# A helical minibinder against a Geodermatophilaceae cupin

We started with a 65-residue minibinder that lay against its target, a cupin from Geodermatophilaceae, mainly through its second and third helices.

Target: MDDRGPVNLDELATELLADAAMQNALRAAHTLPHPVDGLRQTVIALIRNQDLAEHESPGPATLLVLRGRVRLVAGEQTEVLAAHQISPIPNRRHSLHADEDSVVLLSVAIPQRAPTGTR

Starting binder: MLEEIKEIFENASVEEAPEAFQEAKRILDEELDEREARGEPVEKEYDRAYGIMIDLKLNLLLRNQ

Co-folded model of the target and the binder:
Amino acid sequence: MDDRGPVNLDELATELLADAAMQNALRAAHTLPHPVDGLRQTVIALIRNQDLAEHESPGPATLLVLRGRVRLVAGEQTEVLAAHQISPIPNRRHSLHADEDSVVLLSVAIPQRAPTGTR
Amino acid sequence: MLEEIKEIFENASVEEAPEAFQEAKRILDEELDEREARGEPVEKEYDRAYGIMIDLKLNLLLRNQ
Repeated sequence: MDDRGPVNLDELATELLADAAMQNALRAAHTLPHPVDGLRQTVIALIRNQDLAEHESPGPATLLVLRGRVRLVAGEQTEVLAAHQISPIPNRRHSLHADEDSVVLLSVAIPQRAPTGTR
Repeated sequence: MLEEIKEIFENASVEEAPEAFQEAKRILDEELDEREARGEPVEKEYDRAYGIMIDLKLNLLLRNQ
């Protein structure tokens, strides 16, 4: 994919789902070009019933669903997100489950580097 | 620095991802603290390196389930 111009998310989502279907793990990701400092964006495809394992976000983040339907699970709480919905990612351990073939856009803000004495 | 960080994630399991990220962050902070103490600007390098750490952690989580 040529990263000199705008990215067509519909086209990318289609390509990434096809790629994910060919992987043993049935998952695939593509990091978007990031000419803007402080923001990292990744498109993730999950074939039906696949998970992104439990983890913590490395910074403030949102999850936008481009295709399909996913569950964002944190502890006992579950939020169901369908195509064209966006939600903040909780600042705690969470996992992601695909109810159907799904594509999501993960946007993560890179935290500011704290002064030495505060880390 | 980046090669050491990449190796940490290459050798980590999904269960070790939080510890791998913390160790990578420690290495990054120590290196950039030293450069900053020498008067070197560090903001762009921090942004780039932290972003690479995000990518490496995500790839770890995606390939092992």

All structures and outcomes here were computed, and none was measured.

Helix 3 crossed the target's strands and neighboring loops, with binder Y50, I54, L58, L61 and L62 supplying nonpolar contact. On helix 2, binder D29, D33 and E36 faced target R113 and R119. Every substitution was made in the binder and compared with the working design, the best so far.

## 1. D33G

D33G was predicted to destabilize the complex greatly. The aspartate had formed salt bridges with target R113 and R119 and a hydrogen bond with T116. Glycine kept none of these, and binder D29 lost its bridge to R119 too. This arginine-rich loop seemed to need the carboxylate, though glycine may also have loosened the helix.

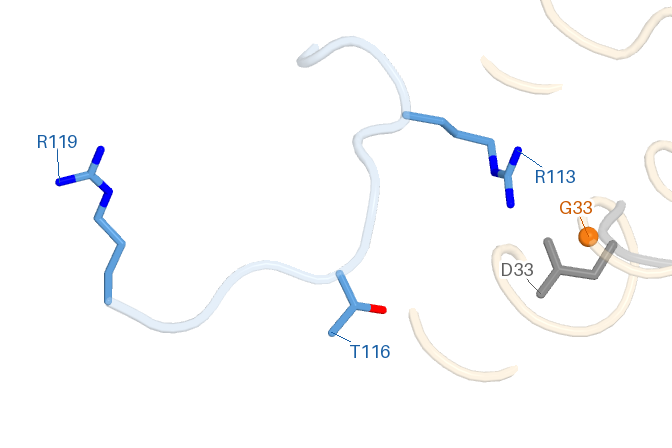
D33G beside target R113, T116 and R119, with the old side chain gray, the new orange and the target's residues blue. Throughout, dashed lines are the polar contacts of just the one model drawn; only those that persist from model to model count as bonds in the text.

## 2. D29L, E31A, L58V and Q65N

Together these were predicted to destabilize the complex. Binder L29 touched target R113 but gave up the R119 salt bridge, while V58 only grazed target T42 and I44, where leucine had packed. Binder N65 lost a backbone hydrogen bond to target R27, and position 31 had no lasting contact either way. No single culprit could be assigned.

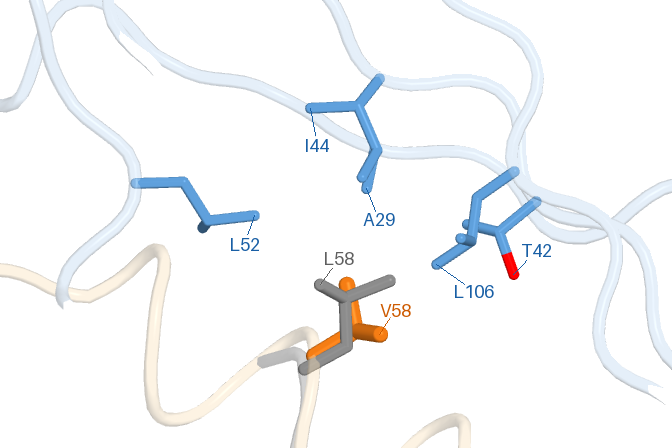
L58V with target A29, T42, I44, L52 and L106.

## 3. E15G

E15G was predicted to destabilize the complex. Neither side chain held a contact with the target from this binder loop, so the contacts offered no explanation.

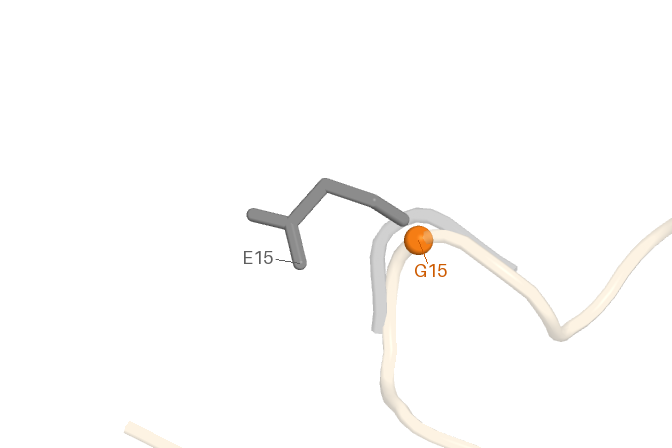
E15G, with no target residue near enough to draw.

## 4. I54L and Q65K

The prediction for this pair was a large destabilization. Binder I54 had nestled against target R40, P58 and V108, and leucine no longer packed against V108. Binder K65 lost the backbone bond to target R27, and binder Y50 its bond to target P58. Isoleucine's branching may have fitted better, but it was not tested separately.

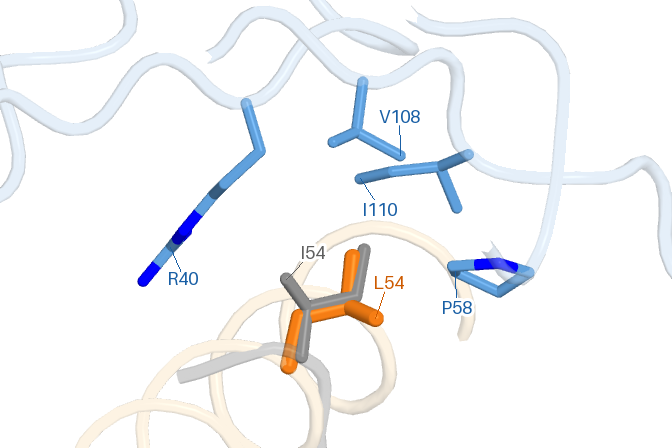
I54L with target R40, P58, V108 and I110.

## 5. V42L and Y50F

These two were predicted to destabilize the complex sharply. Binder F50 still rested on target P58, I110 and P111 but lacked the hydroxyl that had bonded to P58's backbone. Binder position 42 only brushed target R113, before and after. The contacts from binder D47 to target G38 and binder L58 to target I44 also went, leaving the cause open.

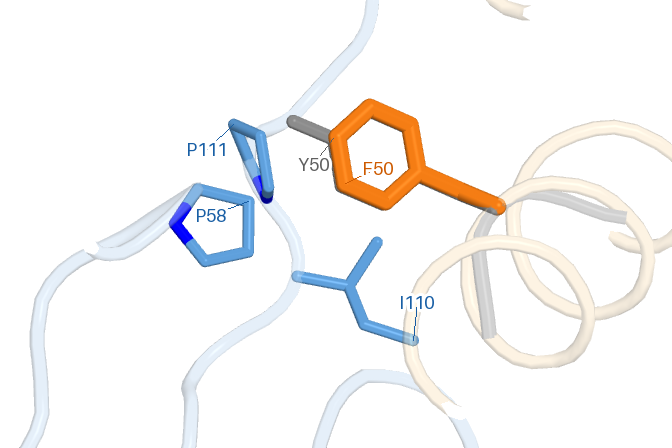
Y50F with target P58, I110 and P111.

## 6. K57H

K57H was predicted to stabilize the complex. Lysine had hydrogen-bonded to the backbone of target E56, whereas histidine packed against target H55. A compact ring probably suited that surface better than a long, flexible chain. This became the working design.

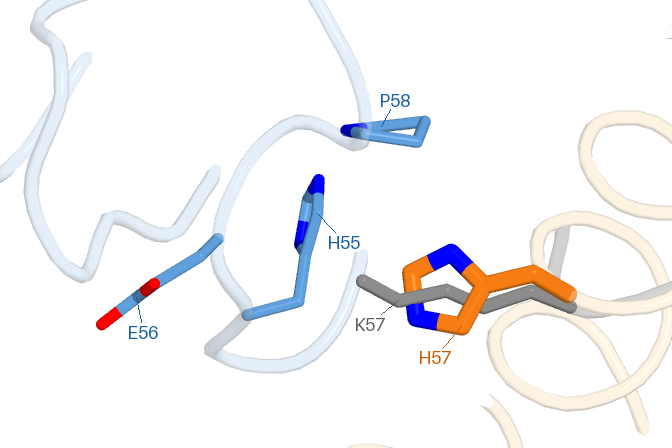
K57H with target H55, E56 and P58.

## 7. L58Q and R63E

This combination was predicted to destabilize the complex. Binder E63 kept its predecessor's backbone bond to target R27, but Q58 gave up leucine's packing on target T42, I44 and L52. Binder D55 also lost its hydrogen bond to target T31. A polar amide on a largely nonpolar patch was a plausible cause, though not an isolated one.

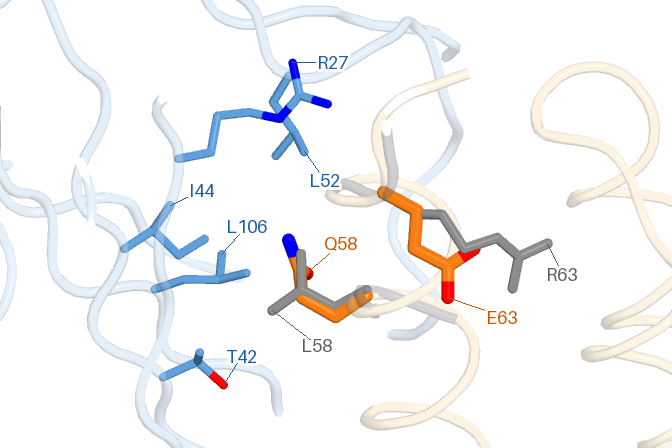
L58Q and R63E with target R27, T42, I44, L52 and L106.

## 8. D47Y

D47Y left predicted stability about unchanged. Tyrosine removed a like-charge pairing with target D37 and packed against D37, G38 and I110. However, it forfeited the hydrogen bond to G38's backbone, and binder D55 lost its bond to target T31. Gains and losses apparently cancelled, and we kept aspartate.

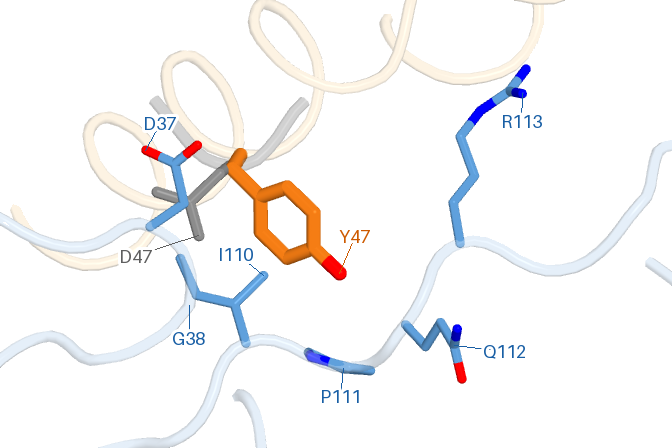
D47Y with target D37, G38, I110, P111, Q112 and R113.

## 9. E15G and I52E

The pair was predicted to stabilize the complex, and both were carried forward. Binder G15 remained out of contact, and E52, like isoleucine, only skimmed target R40. Binder D55 gained packing on R40 while losing its bond to target T31. Since E15G alone had been unfavorable earlier, attraction between E52 and R40 was a possible reason, although no salt bridge appeared.

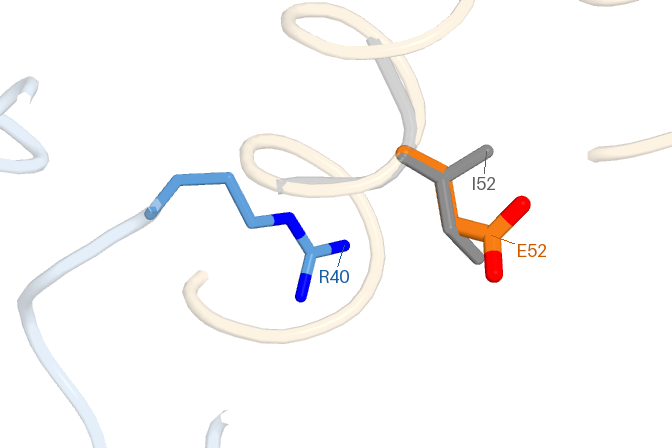
I52E beside target R40.

## 10. E36K, Y46V, L62I and R63E

These four were predicted to destabilize the complex severely. Binder K36 replaced a salt bridge to target R113 with a like charge, and V46 lost tyrosine's bond to the backbone of target P111. Binder D29 and D33 also lost contacts along that loop. Binder I62 shifted from target L52 toward A28, A29 and I44, while E63 dropped the backbone bond to target R27. Charge reversal was a likely contributor among several.

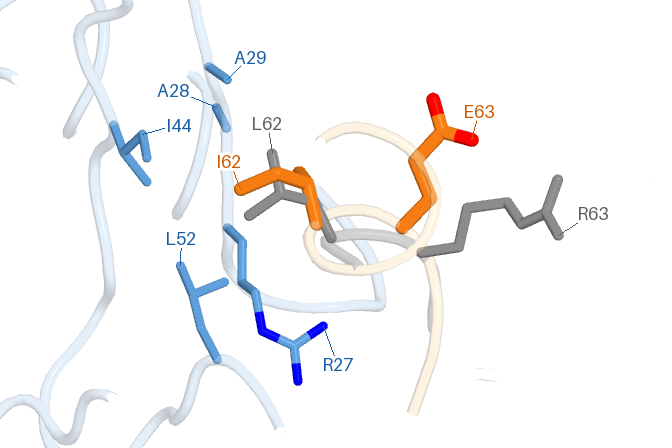
L62I and R63E with target R27, A28, A29, I44 and L52.

## 11. D29E and L58V

Here the complex was predicted to be about as stable as before. The longer binder E29 bridged both target R113 and R119, while the shorter V58 scarcely reached the strands. Binder L61 and L62 left target L52, with L62 settling on A28 and A29. The changes may have offset each other, and the working design stayed.

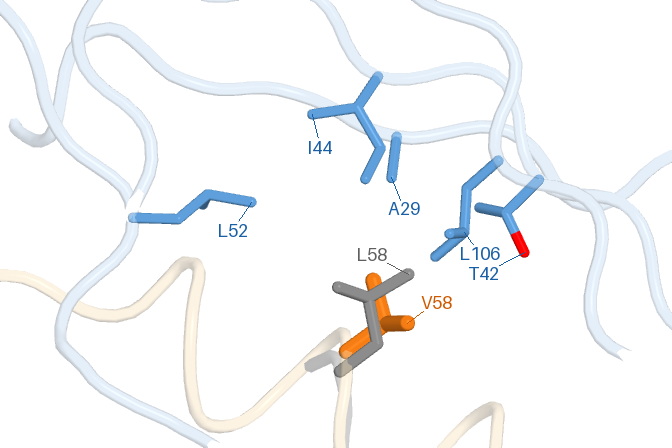
L58V with target A29, T42, I44, L52 and L106.

## 12. V14P, P18T, D29E and L58V

This set was predicted to stabilize the complex and became the working design. Binder T18 packed against target E56 and hydrogen-bonded to its backbone, something proline could not do. Binder P14, like valine, only grazed target A53. Binder E29 now bridged target R113, V58 packed on target I44, and binder E19 gained a salt bridge with target R93. Because D29E and L58V together had been neutral, the gain pointed to V14P, P18T or both.

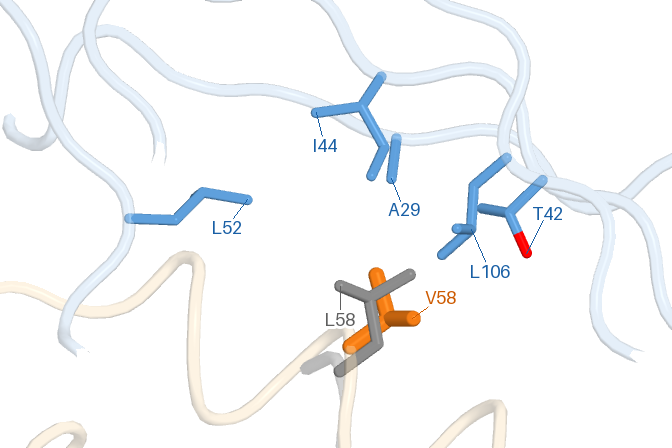
L58V with target A29, T42, I44, L52 and L106.

## 13. E29M and D47Y

These made little difference to predicted stability and were not kept. Binder M29 traded the salt bridge with target R113 for packing against R113 and R119, suggesting that charge was optional here. Binder Y47 again exchanged a backbone hydrogen bond for packing on target D37, G38 and I110.

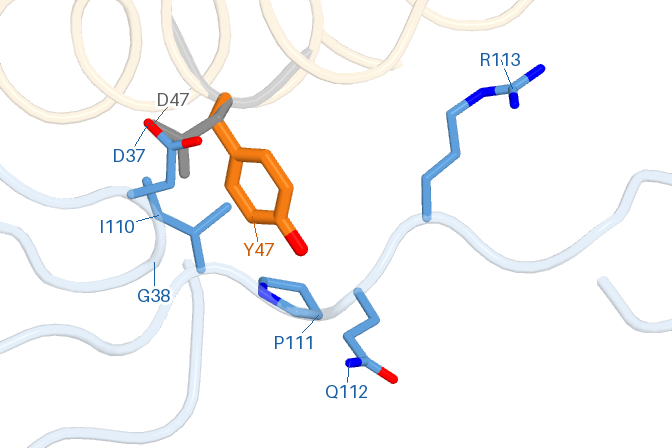
D47Y with target D37, G38, I110, P111, Q112 and R113.

## 14. D47Y

Alone on this working design, D47Y was predicted neither to stabilize nor to destabilize the complex appreciably. Both binder Y47 and I54 gained contact with target I110, but the bond to target G38 went. The trade again looked even, and aspartate remained.

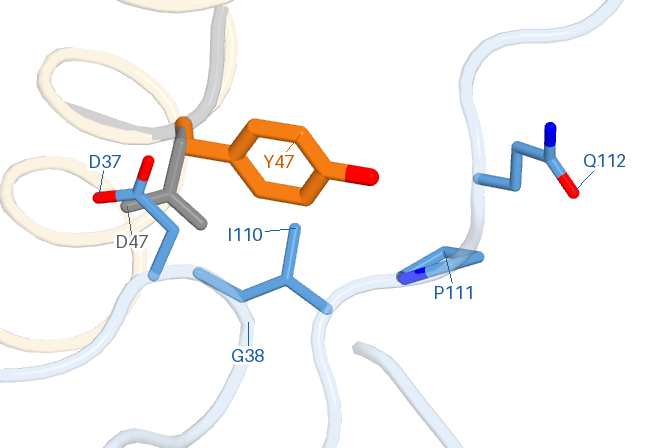
D47Y with target D37, G38, I110, P111 and Q112.

## 15. E19Y, L32F, D33F and L62F

These aromatic substitutions were predicted to destabilize the complex greatly. Binder Y19, F32 and F33 made no lasting contact, so the salt bridges from position 19 to target R93 and from 33 to R113 and R119 vanished. Binder F62 additionally reached target I44 and L52, but binder V58 lost I44. The missing carboxylates were the likeliest explanation, consistent with D33G.

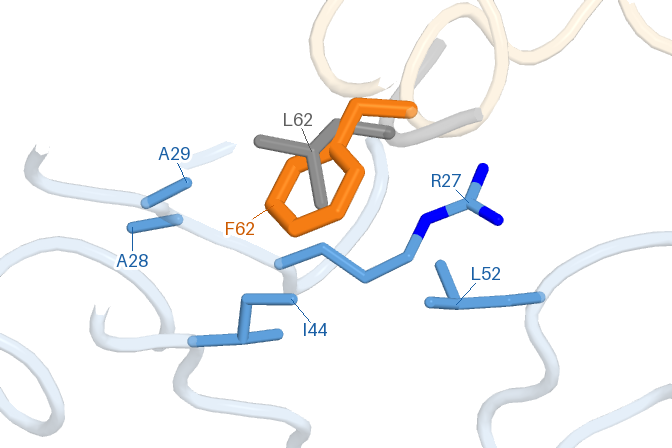
L62F with target R27, A28, A29, I44 and L52.

## 16. Y50F

Y50F had essentially no effect on predicted stability and was not adopted. Phenylalanine lost the hydrogen bond to target P58 but preserved packing on P58, I110 and P111. The hydroxyl thus seemed dispensable, suggesting that design 5 had suffered from V42L or from the combination in that earlier background.

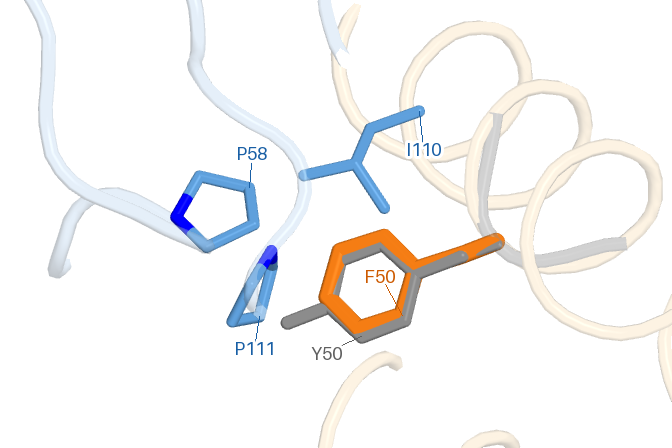
Y50F with target P58, I110 and P111.

## What the target wanted

Design 12 was the best overall, carrying V14P, E15G, P18T, D29E, I52E, K57H and L58V. Its modelled interface was confident, and its complex was predicted to be far more stable than the starting one.

Final binder: MLEEIKEIFENASPGEATEAFQEAKRILEEELDEREARGEPVEKEYDRAYGEMIDLHVNLLLRNQ

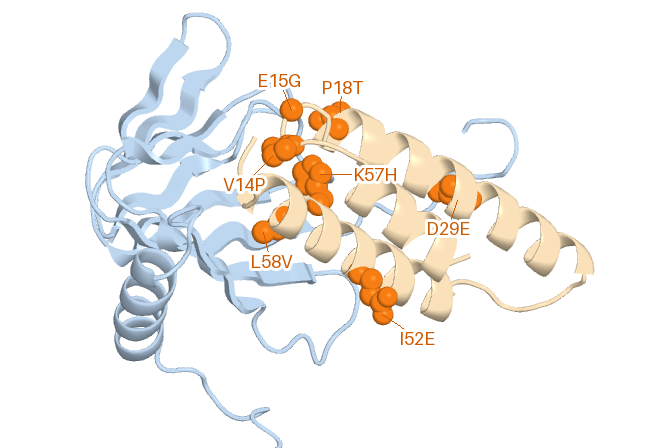
The whole final complex, with the target pale blue, the binder pale orange and side chains that differ from the start as orange spheres.

The predictions favored acidic binder side chains facing the target's arginines. The clearest case was D33 against R113 and R119, with E36 against R113, E19 against R93 and D55 against R40 in support. Position 29 tolerated methionine.

On helix 3, they favored histidine at binder position 57 against target H55. The best design also kept an aromatic ring at 50, with or without a hydroxyl, isoleucine at 54 against target V108, and nonpolar residues at 58, 61 and 62. Position 47 accepted aspartate or tyrosine, and T18, introduced alongside P14, added a bond to target E56.

Above all, the predictions argued against removing the charge at binder position 33. More tentatively, since these came with other substitutions, they disfavored lysine at 36, leucine at 54, glutamine at 58 and aromatic rings in place of helix 2's salt-bridging acids.